The target here is the plasmid stabilization protein ParE from Flavobacterium (the sequence shown may be only one domain of it). ParE proteins are best known as the toxin halves of bacterial toxin–antitoxin pairs. Nothing below comes from a binding experiment: the structures and the effects of every edit are all computed.

Target: MVQRTRKIVWTDFAKESKYAIFLYWNQRNKSTTYSRKLNALFQESLNQIVNFPESSIESNDINVRLKIASHFELIYHISSTQITILDIWDTRQNPENFPFR

Starting binder: QKFDIGEYLYNRLAKRLKKSKNPKIKKIFKEFEKLMKKYSDSMSSRDIIELIIIFLQALEKEKKKR

This is the structural model for those sequences.
Amino acid sequence: MVQRTRKIVWTDFAKESKYAIFLYWNQRNKSTTYSRKLNALFQESLNQIVNFPESSIESNDINVRLKIASHFELIYHISSTQITILDIWDTRQNPENFPFR
Amino acid sequence: QKFDIGEYLYNRLAKRLKKSKNPKIKKIFKEFEKLMKKYSDSMSSRDIIELIIIFLQALEKEKKKR
């Protein structure tokens, strides 16, 4: 049975942010163990967003909110049919300071 | 005022798009940047975020056309 709620869509920008986070930790730890845990954490956060889209920290735009997942923040936009992940970042580190350009 | 999510997102987008190796993306962003500089004083953070969302969606559609 397919559950019909708002679908989650990652922008290319947000995907790049996520991959930069994974790359940073994979390189630092020389292992994918932590990035797999992070992916699970992010997926759980997405499930919470789908179920309670307005429970997260309200920004200065009512349709754009922040979801806190450990030390990471996801920025997302809510529409009637879709939740669009706009960005994700590590609040303790800037992913764009990773060793690659 | 400590945190403006529209300004934050715009700055992250700008930093990354200026580094893009896709010349079409860089050119489009330069035009977007001119527009934001000209009209940002009259735009709310909501307006800015809506434009960013529209921009990102349009880029994704262009990638899917072929």

The starting design is a 66-residue minibinder with three helices, and helices 1 and 3 do the touching. On helix 1, the binder's Ile5, Tyr8 and Leu9 lie over target strand residues including Leu66, Ile75 and Trp89. Further along, Arg12 pairs with the target's Asp87, Leu13 packs on Phe13, and Arg16 pairs with Glu16. On helix 3, Ile49 and Ile53 add greasy contact, and Lys63 forms a salt bridge with Asp12. Each mutant below is compared with the best design so far, which I'll call the working design.

The first mutant is D4N + L13V. Binder Asp4, in the leading loop, has no steady target contact, while Leu13 packs on the target's Phe13. Once D4N + L13V is introduced, the binder is predicted to become neither tighter nor weaker, so the working design stays as it was. Val13 still packs on Phe13 and Asn4 still touches nothing. Probably one greasy side chain simply stands in for another.

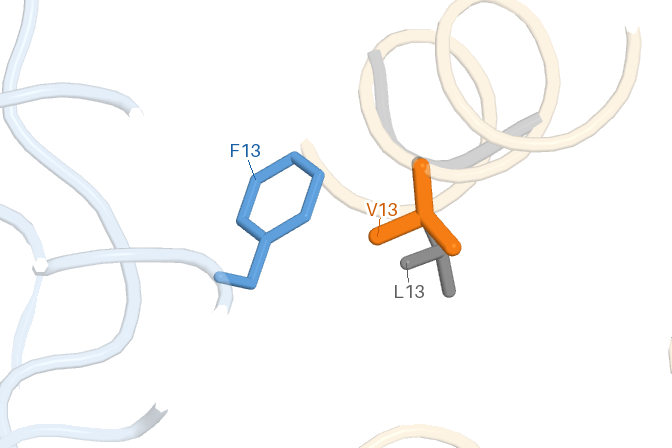
Close-up of L13V, with the old side chain in gray, the new one in orange and the target's Phe13 in blue. Each close-up shows one of several predicted models, with close polar atoms joined by dashes; the text goes by what most predictions agree on, which may be fewer bonds.

Next comes Y8I + R12H on helix 1. Tyr8 packs on the target's Ile75 and Trp89; Arg12 hydrogen-bonds to Ser17 and forms a salt bridge with Asp87. In the model, Y8I + R12H appears to improve binding to the target, and both edits are carried forward. The pose shifts: Ile8 keeps Trp89, and His12 now packs on Trp89 and Pro95. A likely reason is that the histidine ring suits this flat, largely nonpolar patch, though the two edits aren't separated.

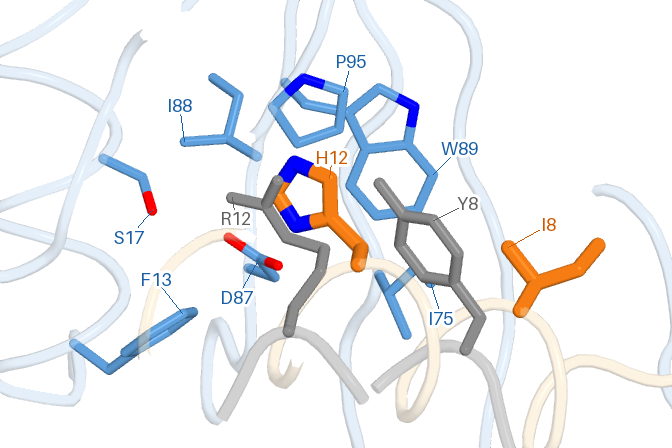
Close-up of Y8I and R12H, with the target's Phe13, Ser17, Ile75, Asp87, Ile88, Trp89 and Pro95 drawn.

The following mutant is H12T + K63L. His12 sits on Trp89 and Pro95; Lys63, near the end of helix 3, now forms a salt bridge with the target's Glu16 and packs on Phe100. Computed H12T + K63L vs. the working design: strongly negative for predicted binding, so neither edit is kept. The model finds no reliable placement for this binder, so there are no new contacts to read. Leucine can't replace lysine's charge opposite Glu16, which may be part of the problem.

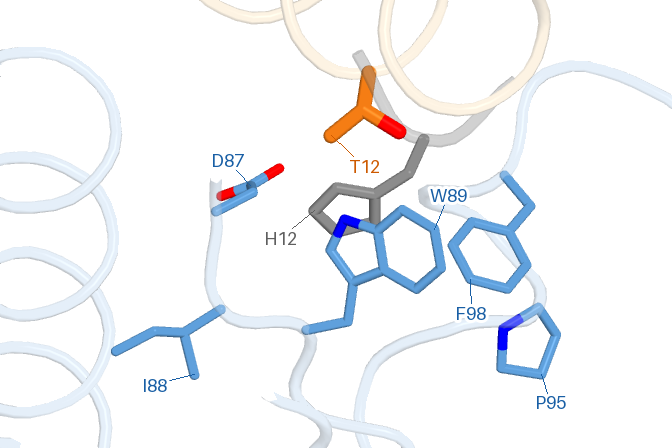
Close-up of H12T, with the target's Asp87, Ile88, Trp89, Pro95 and Phe98 drawn.

Now I8R + K63R. Ile8 packs on Trp89, and Lys63 has the Glu16 and Phe100 contacts just described. Once I8R + K63R is introduced, the binder becomes a tighter binder by prediction, and this pair joins the working design. Arg8 keeps Trp89 and adds a salt bridge with the target's Glu73. Arg63 pairs with both Asp12 and Glu16, stays on Phe100 and hydrogen-bonds to the backbone of Arg101. The likely gain is positive charge placed beside acidic residues, although the split between the two edits is unknown.

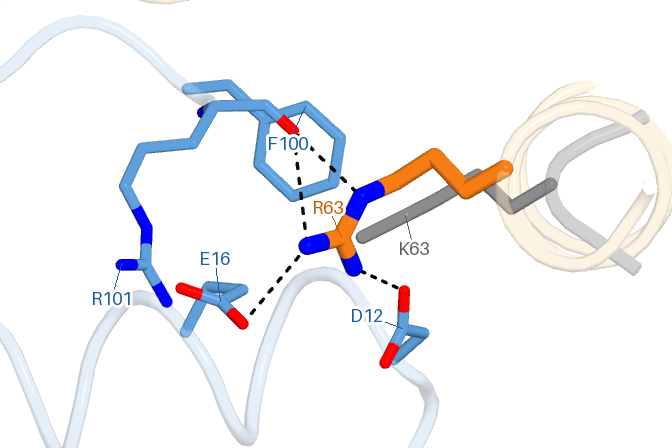
Close-up of K63R, with the target's Asp12, Glu16, Phe100 and Arg101 drawn.

F3W + I25P is the next mutant. Phe3, in the leading loop, packs on the target's Ile57, Glu58, Ser59 and Leu66, and its backbone hydrogen-bonds with that of Asn60. Ile25, on helix 2, packs on Phe100. F3W + I25P appears to impair predicted binding to the target, and the working design is unchanged. Trp3 keeps a backbone hydrogen bond to Asn60 but packs only there, and Pro25 has no steady contact. The lost greasy contact is a plausible cause, with no way to apportion it.

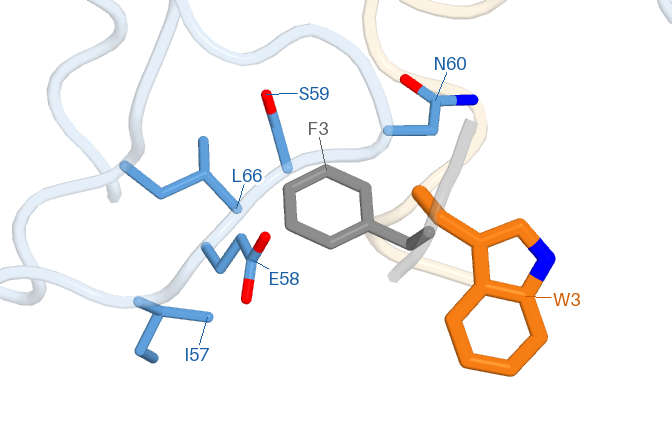
Close-up of F3W, with the target's Ile57, Glu58, Ser59, Asn60 and Leu66 drawn.

A four-edit mutant follows: H12A + K15I + I25P + E60H. His12 packs on Trp89 and Pro95, Lys15 on Pro95 and Glu96, Ile25 on Phe100, and Glu60 on Asp12. Computed H12A + K15I + I25P + E60H vs. the working design: negative for predicted binding, and all four are dropped. Ala12 only grazes Phe13 and Asp87, and Ile15 keeps Glu96 but not Pro95. Pro25 stays on Phe100, while His60 even gains a hydrogen bond to Asp12. Alanine may be too small to cover what histidine covers, but any of the four could be at fault.

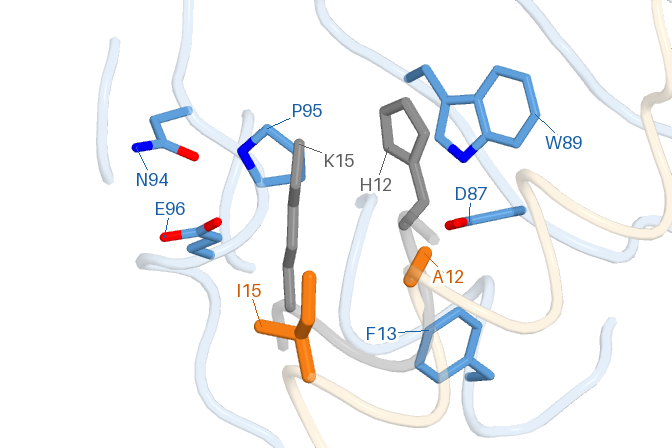
Close-up of H12A and K15I, with the target's Phe13, Asp87, Trp89, Asn94, Pro95 and Glu96 drawn.

H12I + L59F tries two more nonpolar side chains. His12 is on Trp89 and Pro95; Leu59, on helix 3, packs on Phe100. Once H12I + L59F is introduced, the binder is predicted to become a much weaker binder, and the working design stands. Oddly, Ile12 and Phe59 keep the same partners as the residues they replace. Some contacts from the binder's leading segment to Ser59 and Asn60 disappear, but the listed contacts don't really explain so large a drop.

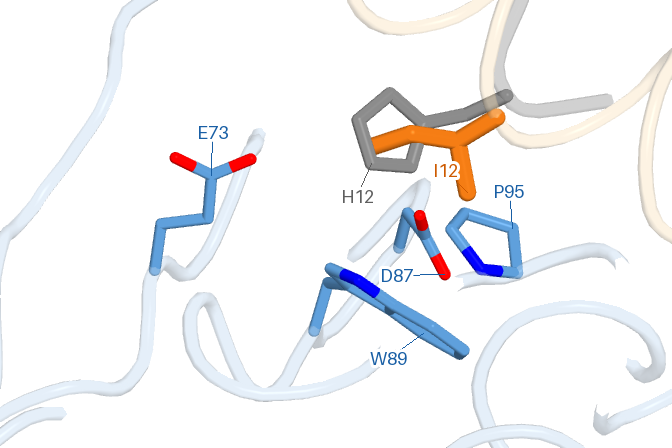
Close-up of H12I, with the target's Glu73, Asp87, Trp89 and Pro95 drawn.

K15R + R16K swaps basic residues for basic residues. Lys15 packs on Pro95 and Glu96. Arg16 is the busiest residue in the interface: it packs on the target's Phe13, Ser17, Pro95 and Phe98, hydrogen-bonds to Ser17 and to the backbone of Phe98, and forms a salt bridge with Asp87. Its own backbone also hydrogen-bonds with that of Phe100. K15R + R16K appears to impair predicted binding badly, and it isn't adopted. No trustworthy pose emerges. Lysine keeps the charge but can make fewer hydrogen bonds than arginine, which may be why it can't fill in at position 16.

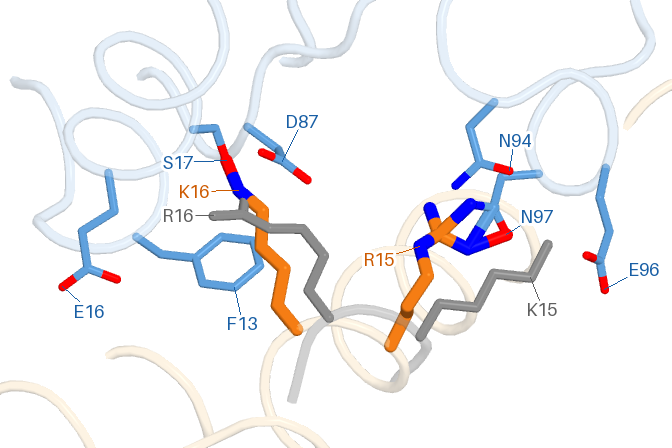
Close-up of K15R and R16K, with the target's Phe13, Glu16, Ser17, Asp87, Asn94, Glu96 and Asn97 drawn.

K2P + S20E changes two loop positions. Lys2 forms a salt bridge with the target's Glu58 and packs on Ser59 and Asn60; Ser20 hydrogen-bonds to the backbone of Phe100. Computed K2P + S20E vs. the working design: negative for predicted binding, so both are set aside. The pose shifts, and neither Pro2 nor Glu20 has a steady target contact. The missing hydrogen bond from position 20 may contribute, but the pair can't be untangled.

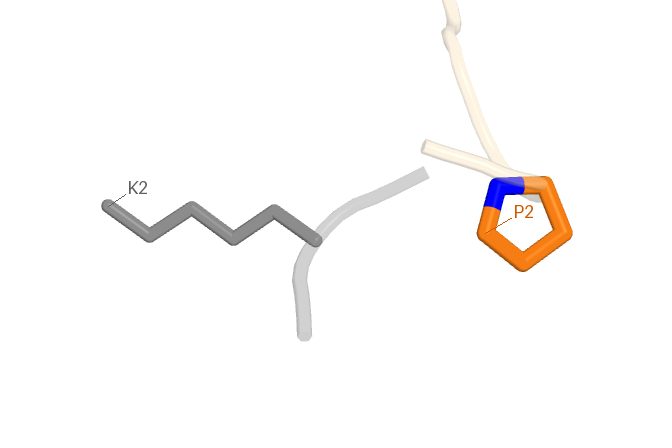
Close-up of K2P, with the old binder laid onto the new pose and no target residue close enough to be drawn.

D4S + H12R + K19N + S45N is another group of four. Asp4 and Ser45 each hydrogen-bond to the target's Asn60, His12 packs on Trp89 and Pro95, and Lys19 packs on Pro99. Once D4S + H12R + K19N + S45N is introduced, the binder becomes a weaker binder in the prediction, and the working design holds. Arg12 recovers the Ser17 hydrogen bond and the Asp87 salt bridge seen at the start, but loses Pro95. The new residues at 4, 19 and 45 hold nothing steadily. Perhaps one regained salt bridge doesn't pay for all those losses.

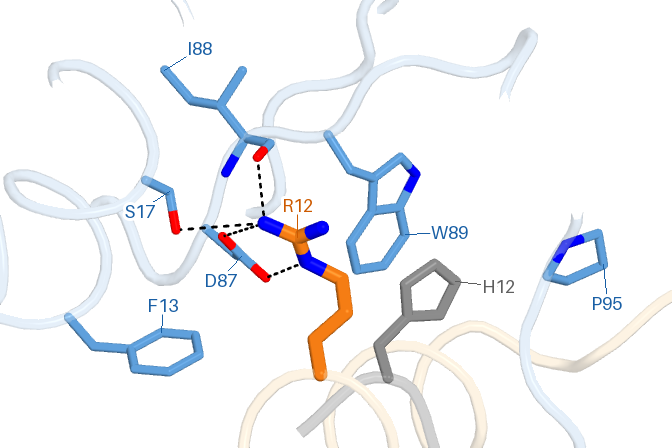
Close-up of H12R, with the target's Phe13, Ser17, Asp87, Ile88, Trp89 and Pro95 drawn.

R16G + L59S trims two side chains. Arg16 has the wide network described above, and Leu59 packs on Phe100. R16G + L59S appears to impair binding severely, as modelled, and neither edit goes forward. Gly16 just brushes Phe13, and Ser59 touches nothing steadily. His12 picks up a hydrogen bond to Asp87, which evidently isn't enough. Glycine has no side chain with which to pair or pack, a likely part of the loss.

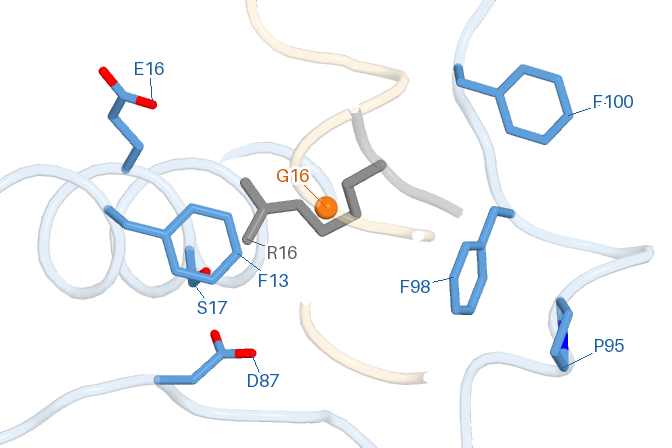
Close-up of R16G, with the target's Phe13, Glu16, Ser17, Asp87, Pro95, Phe98 and Phe100 drawn.

With H12M + R16E, His12 leaves Trp89 and Pro95, and Arg16 leaves its network around Asp87. Computed H12M + R16E vs. the working design: strongly negative for predicted binding, with nothing carried over. The binder has no dependable placement, so its contacts are unknown. Glutamate would bring negative charge towards Asp87, where repulsion is to be expected, but methionine at 12 could be contributing too.

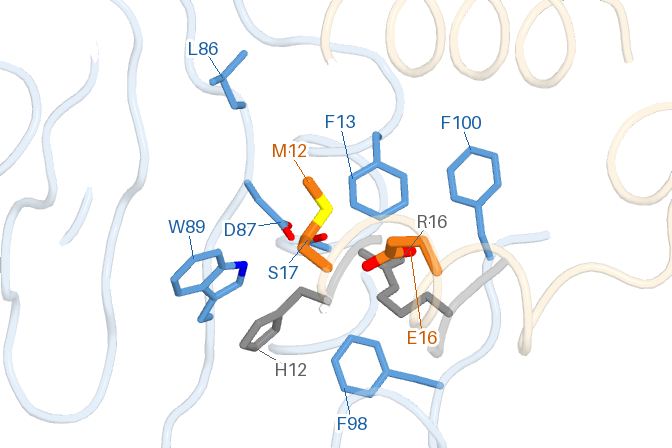
Close-up of H12M and R16E, with the variant laid onto the earlier design's pose and the target's Phe13, Ser17, Leu86, Asp87, Trp89, Phe98 and Phe100 drawn.

L13P + R16H + N22R + L59F alters four places. Leu13 packs on Phe13, Arg16 has its usual network, Asn22 makes only slight contact with Arg101, and Leu59 packs on Phe100. Once L13P + R16H + N22R + L59F is introduced, the binder is expected to become a far weaker binder, and the working design remains. Again the model can't place it reliably. Proline inside helix 1 is a plausible culprit, since it tends to disrupt helices, but four edits hide the cause.

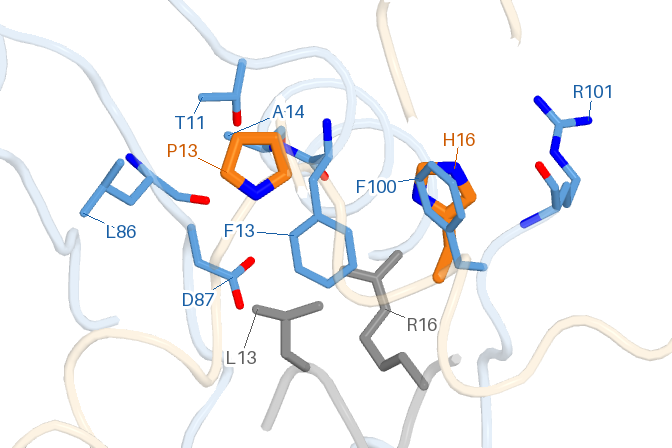
Close-up of L13P and R16H, with the variant laid onto the earlier design's pose and the target's Thr11, Phe13, Ala14, Leu86, Asp87, Phe100 and Arg101 drawn.

In R16L + L59N, a greasy residue replaces Arg16 and a polar one replaces Leu59 on Phe100. R16L + L59N appears to impair predicted binding heavily, and the working design is retained. No confident contacts can be read. Leucine can neither pair with Asp87 nor hydrogen-bond through its side chain, which fits the loss without proving its source.

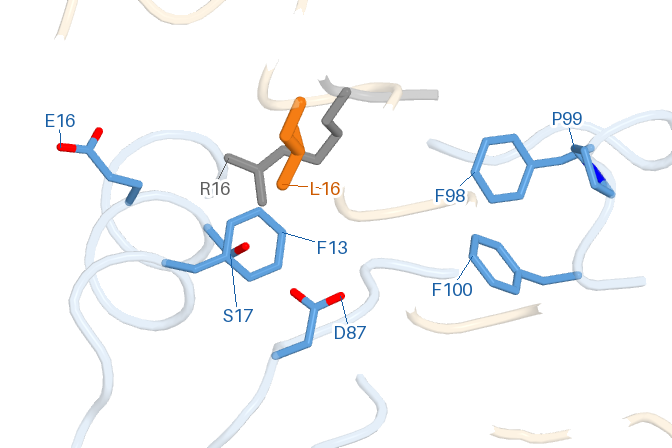
Close-up of R16L, with the target's Phe13, Glu16, Ser17, Asp87, Phe98, Pro99 and Phe100 drawn.

K15E + L56M comes next. Lys15 packs on Pro95 and Glu96; Leu56, on helix 3, packs on Phe13. Computed K15E + L56M vs. the working design: negative for predicted binding, and the pair is rejected. Glu15 stays on Pro95 and Glu96, but now sets like charges side by side. Met56 keeps Phe13 and adds Leu86. The likelier problem is the repulsion at Glu96, though the edits aren't tested apart.

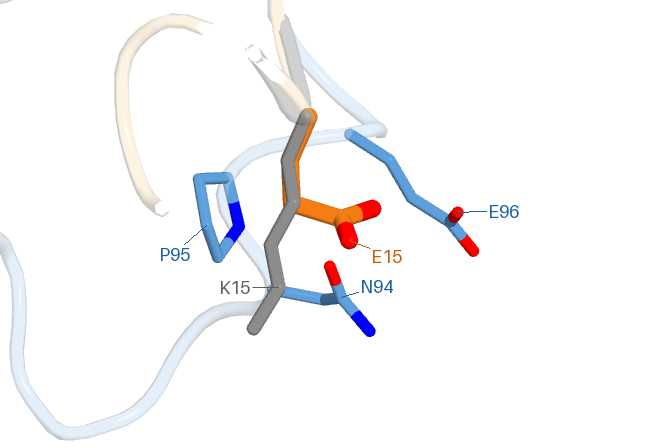
Close-up of K15E, with the target's Asn94, Pro95 and Glu96 drawn.

L13P + R16Q returns to the middle of helix 1, where Leu13 covers Phe13 and Arg16 holds its network. Once L13P + R16Q is introduced, the binder becomes a much weaker binder by prediction, so both original residues stay. Pro13 packs on Phe13 and Asp87, but Gln16 is left with Phe13 alone. Glutamine is polar but uncharged, so it can't replace the salt bridge to Asp87; proline's effect on the helix may add to this.

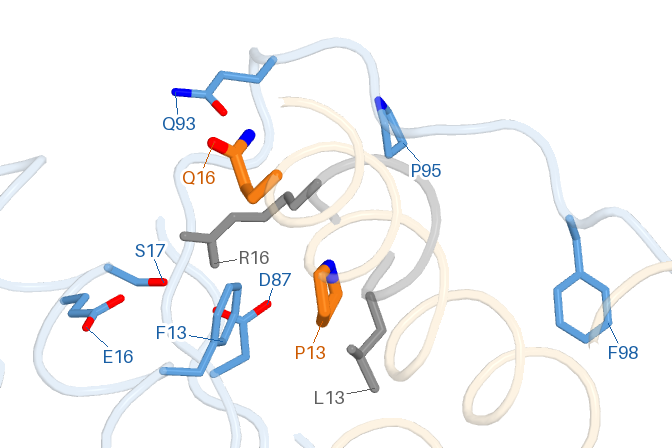
Close-up of L13P and R16Q, with the target's Phe13, Glu16, Ser17, Asp87, Gln93, Pro95 and Phe98 drawn.

L9M + L59I makes two gentle nonpolar swaps. Leu9 packs on Trp89, and Leu59 on Phe100. L9M + L59I appears to impair binding to the target, again by prediction, and isn't kept. Met9 actually reaches more of the target, touching Ile75, Leu86 and Trp89, and Ile59 stays on Phe100. What goes missing is the salt bridge between Arg16 and Asp87, which may outweigh the extra packing.

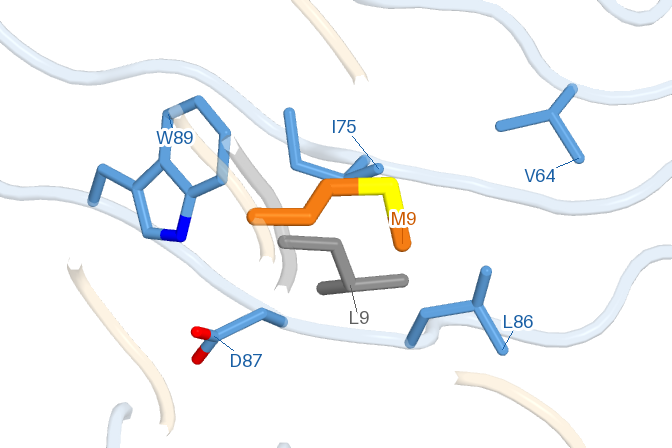
Close-up of L9M, with the target's Val64, Ile75, Leu86, Asp87 and Trp89 drawn.

L59W + E60K works on neighbors in helix 3. Leu59 packs on Phe100; Glu60 packs on Asp12, an acidic residue beside an acidic one. Computed L59W + E60K vs. the working design: strongly negative for predicted binding, and neither edit is adopted. The pose shifts, Trp59 swaps Phe100 for Asp12, and Lys60 hardly meets Asp12 despite its opposite charge. The bulk of tryptophan may be what displaces that contact with Phe100, but this is only an inference.

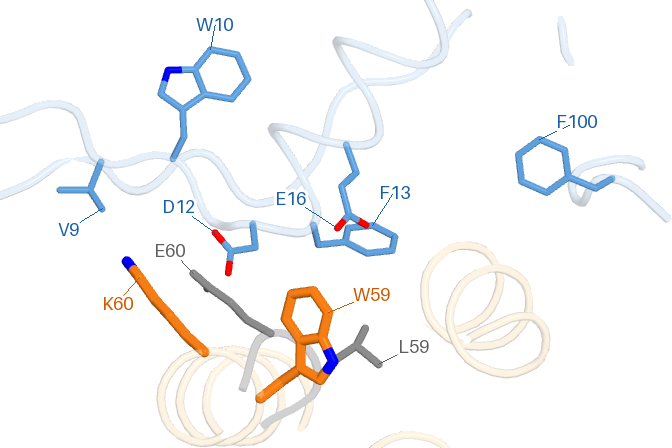
Close-up of L59W and E60K, with the target's Val9, Trp10, Asp12, Phe13, Glu16 and Phe100 drawn.

K2P + F3L + N11V + S45D is mostly about the binder's leading segment. Lys2 pairs with Glu58, Phe3 packs around Ile57 to Ser59 and on Leu66, Asn11 has no steady contact, and Ser45 hydrogen-bonds to Asn60. Once K2P + F3L + N11V + S45D is introduced, the binder becomes a tighter binder by prediction, and all four edits enter the working design. Yet Pro2, Leu3 and Val11 make no steady target contact, and Asp45 only skims Ser59. Arg46 does gain packing on Asp61, but the contacts don't explain the improvement.

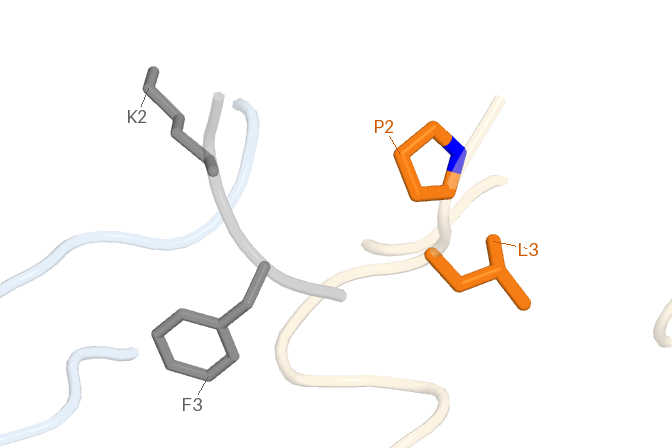
Close-up of K2P and F3L, with the old binder laid onto the new pose and no target residue close enough to be drawn.

That mutant is the overall best, and it is predicted to bind far better than the starting design. It carries K2P, F3L, Y8R, N11V, R12H, S45D and K63R.

Final binder: QPLDIGERLYVHLAKRLKKSKNPKIKKIFKEFEKLMKKYSDSMSDRDIIELIIIFLQALEKERKKR

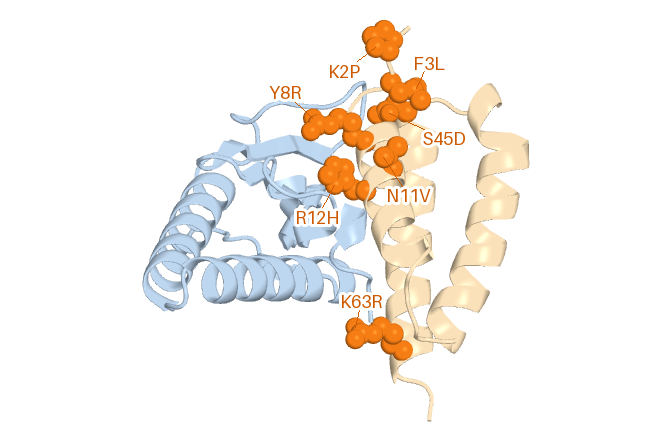
The whole final complex, with the target in pale blue, the binder in pale orange and the side chains that differ from the start as orange spheres.

So what does this target want? The predictions favor a helix 1 that mixes greasy and basic side chains. Arginine at 16 is the clearest preference: Lys, Gly, Glu, His, Leu and Gln all come with large predicted losses, though always alongside other edits. It answers Asp87 and Ser17 while packing on Phe13, Pro95 and Phe98. Histidine at 12 suits Trp89 and Pro95; Thr, Ala, Ile, Arg and Met all appear in losing combinations. Keep a basic residue at 15, near Glu96, and arginine at 8, facing Glu73. Leucine works at 9 and 13; valine at 13 looks equivalent, whereas proline there is a risk.

On helix 3, favor arginine at 63, between Asp12 and Glu16, and leucine at 59, against Phe100. Every replacement tried at 59 sits in a losing mutant, even those that keep the contact. Ile49, Ile53 and Leu56 supply further greasy cover.

Avoid placing acids near Asp87 or Glu96, and don't assume that a new contact, or even a new salt bridge, means a better binder. The leading loop is more forgiving: its contacts with Glu58 to Asn60 can go, at least in the company of the other edits in the final design.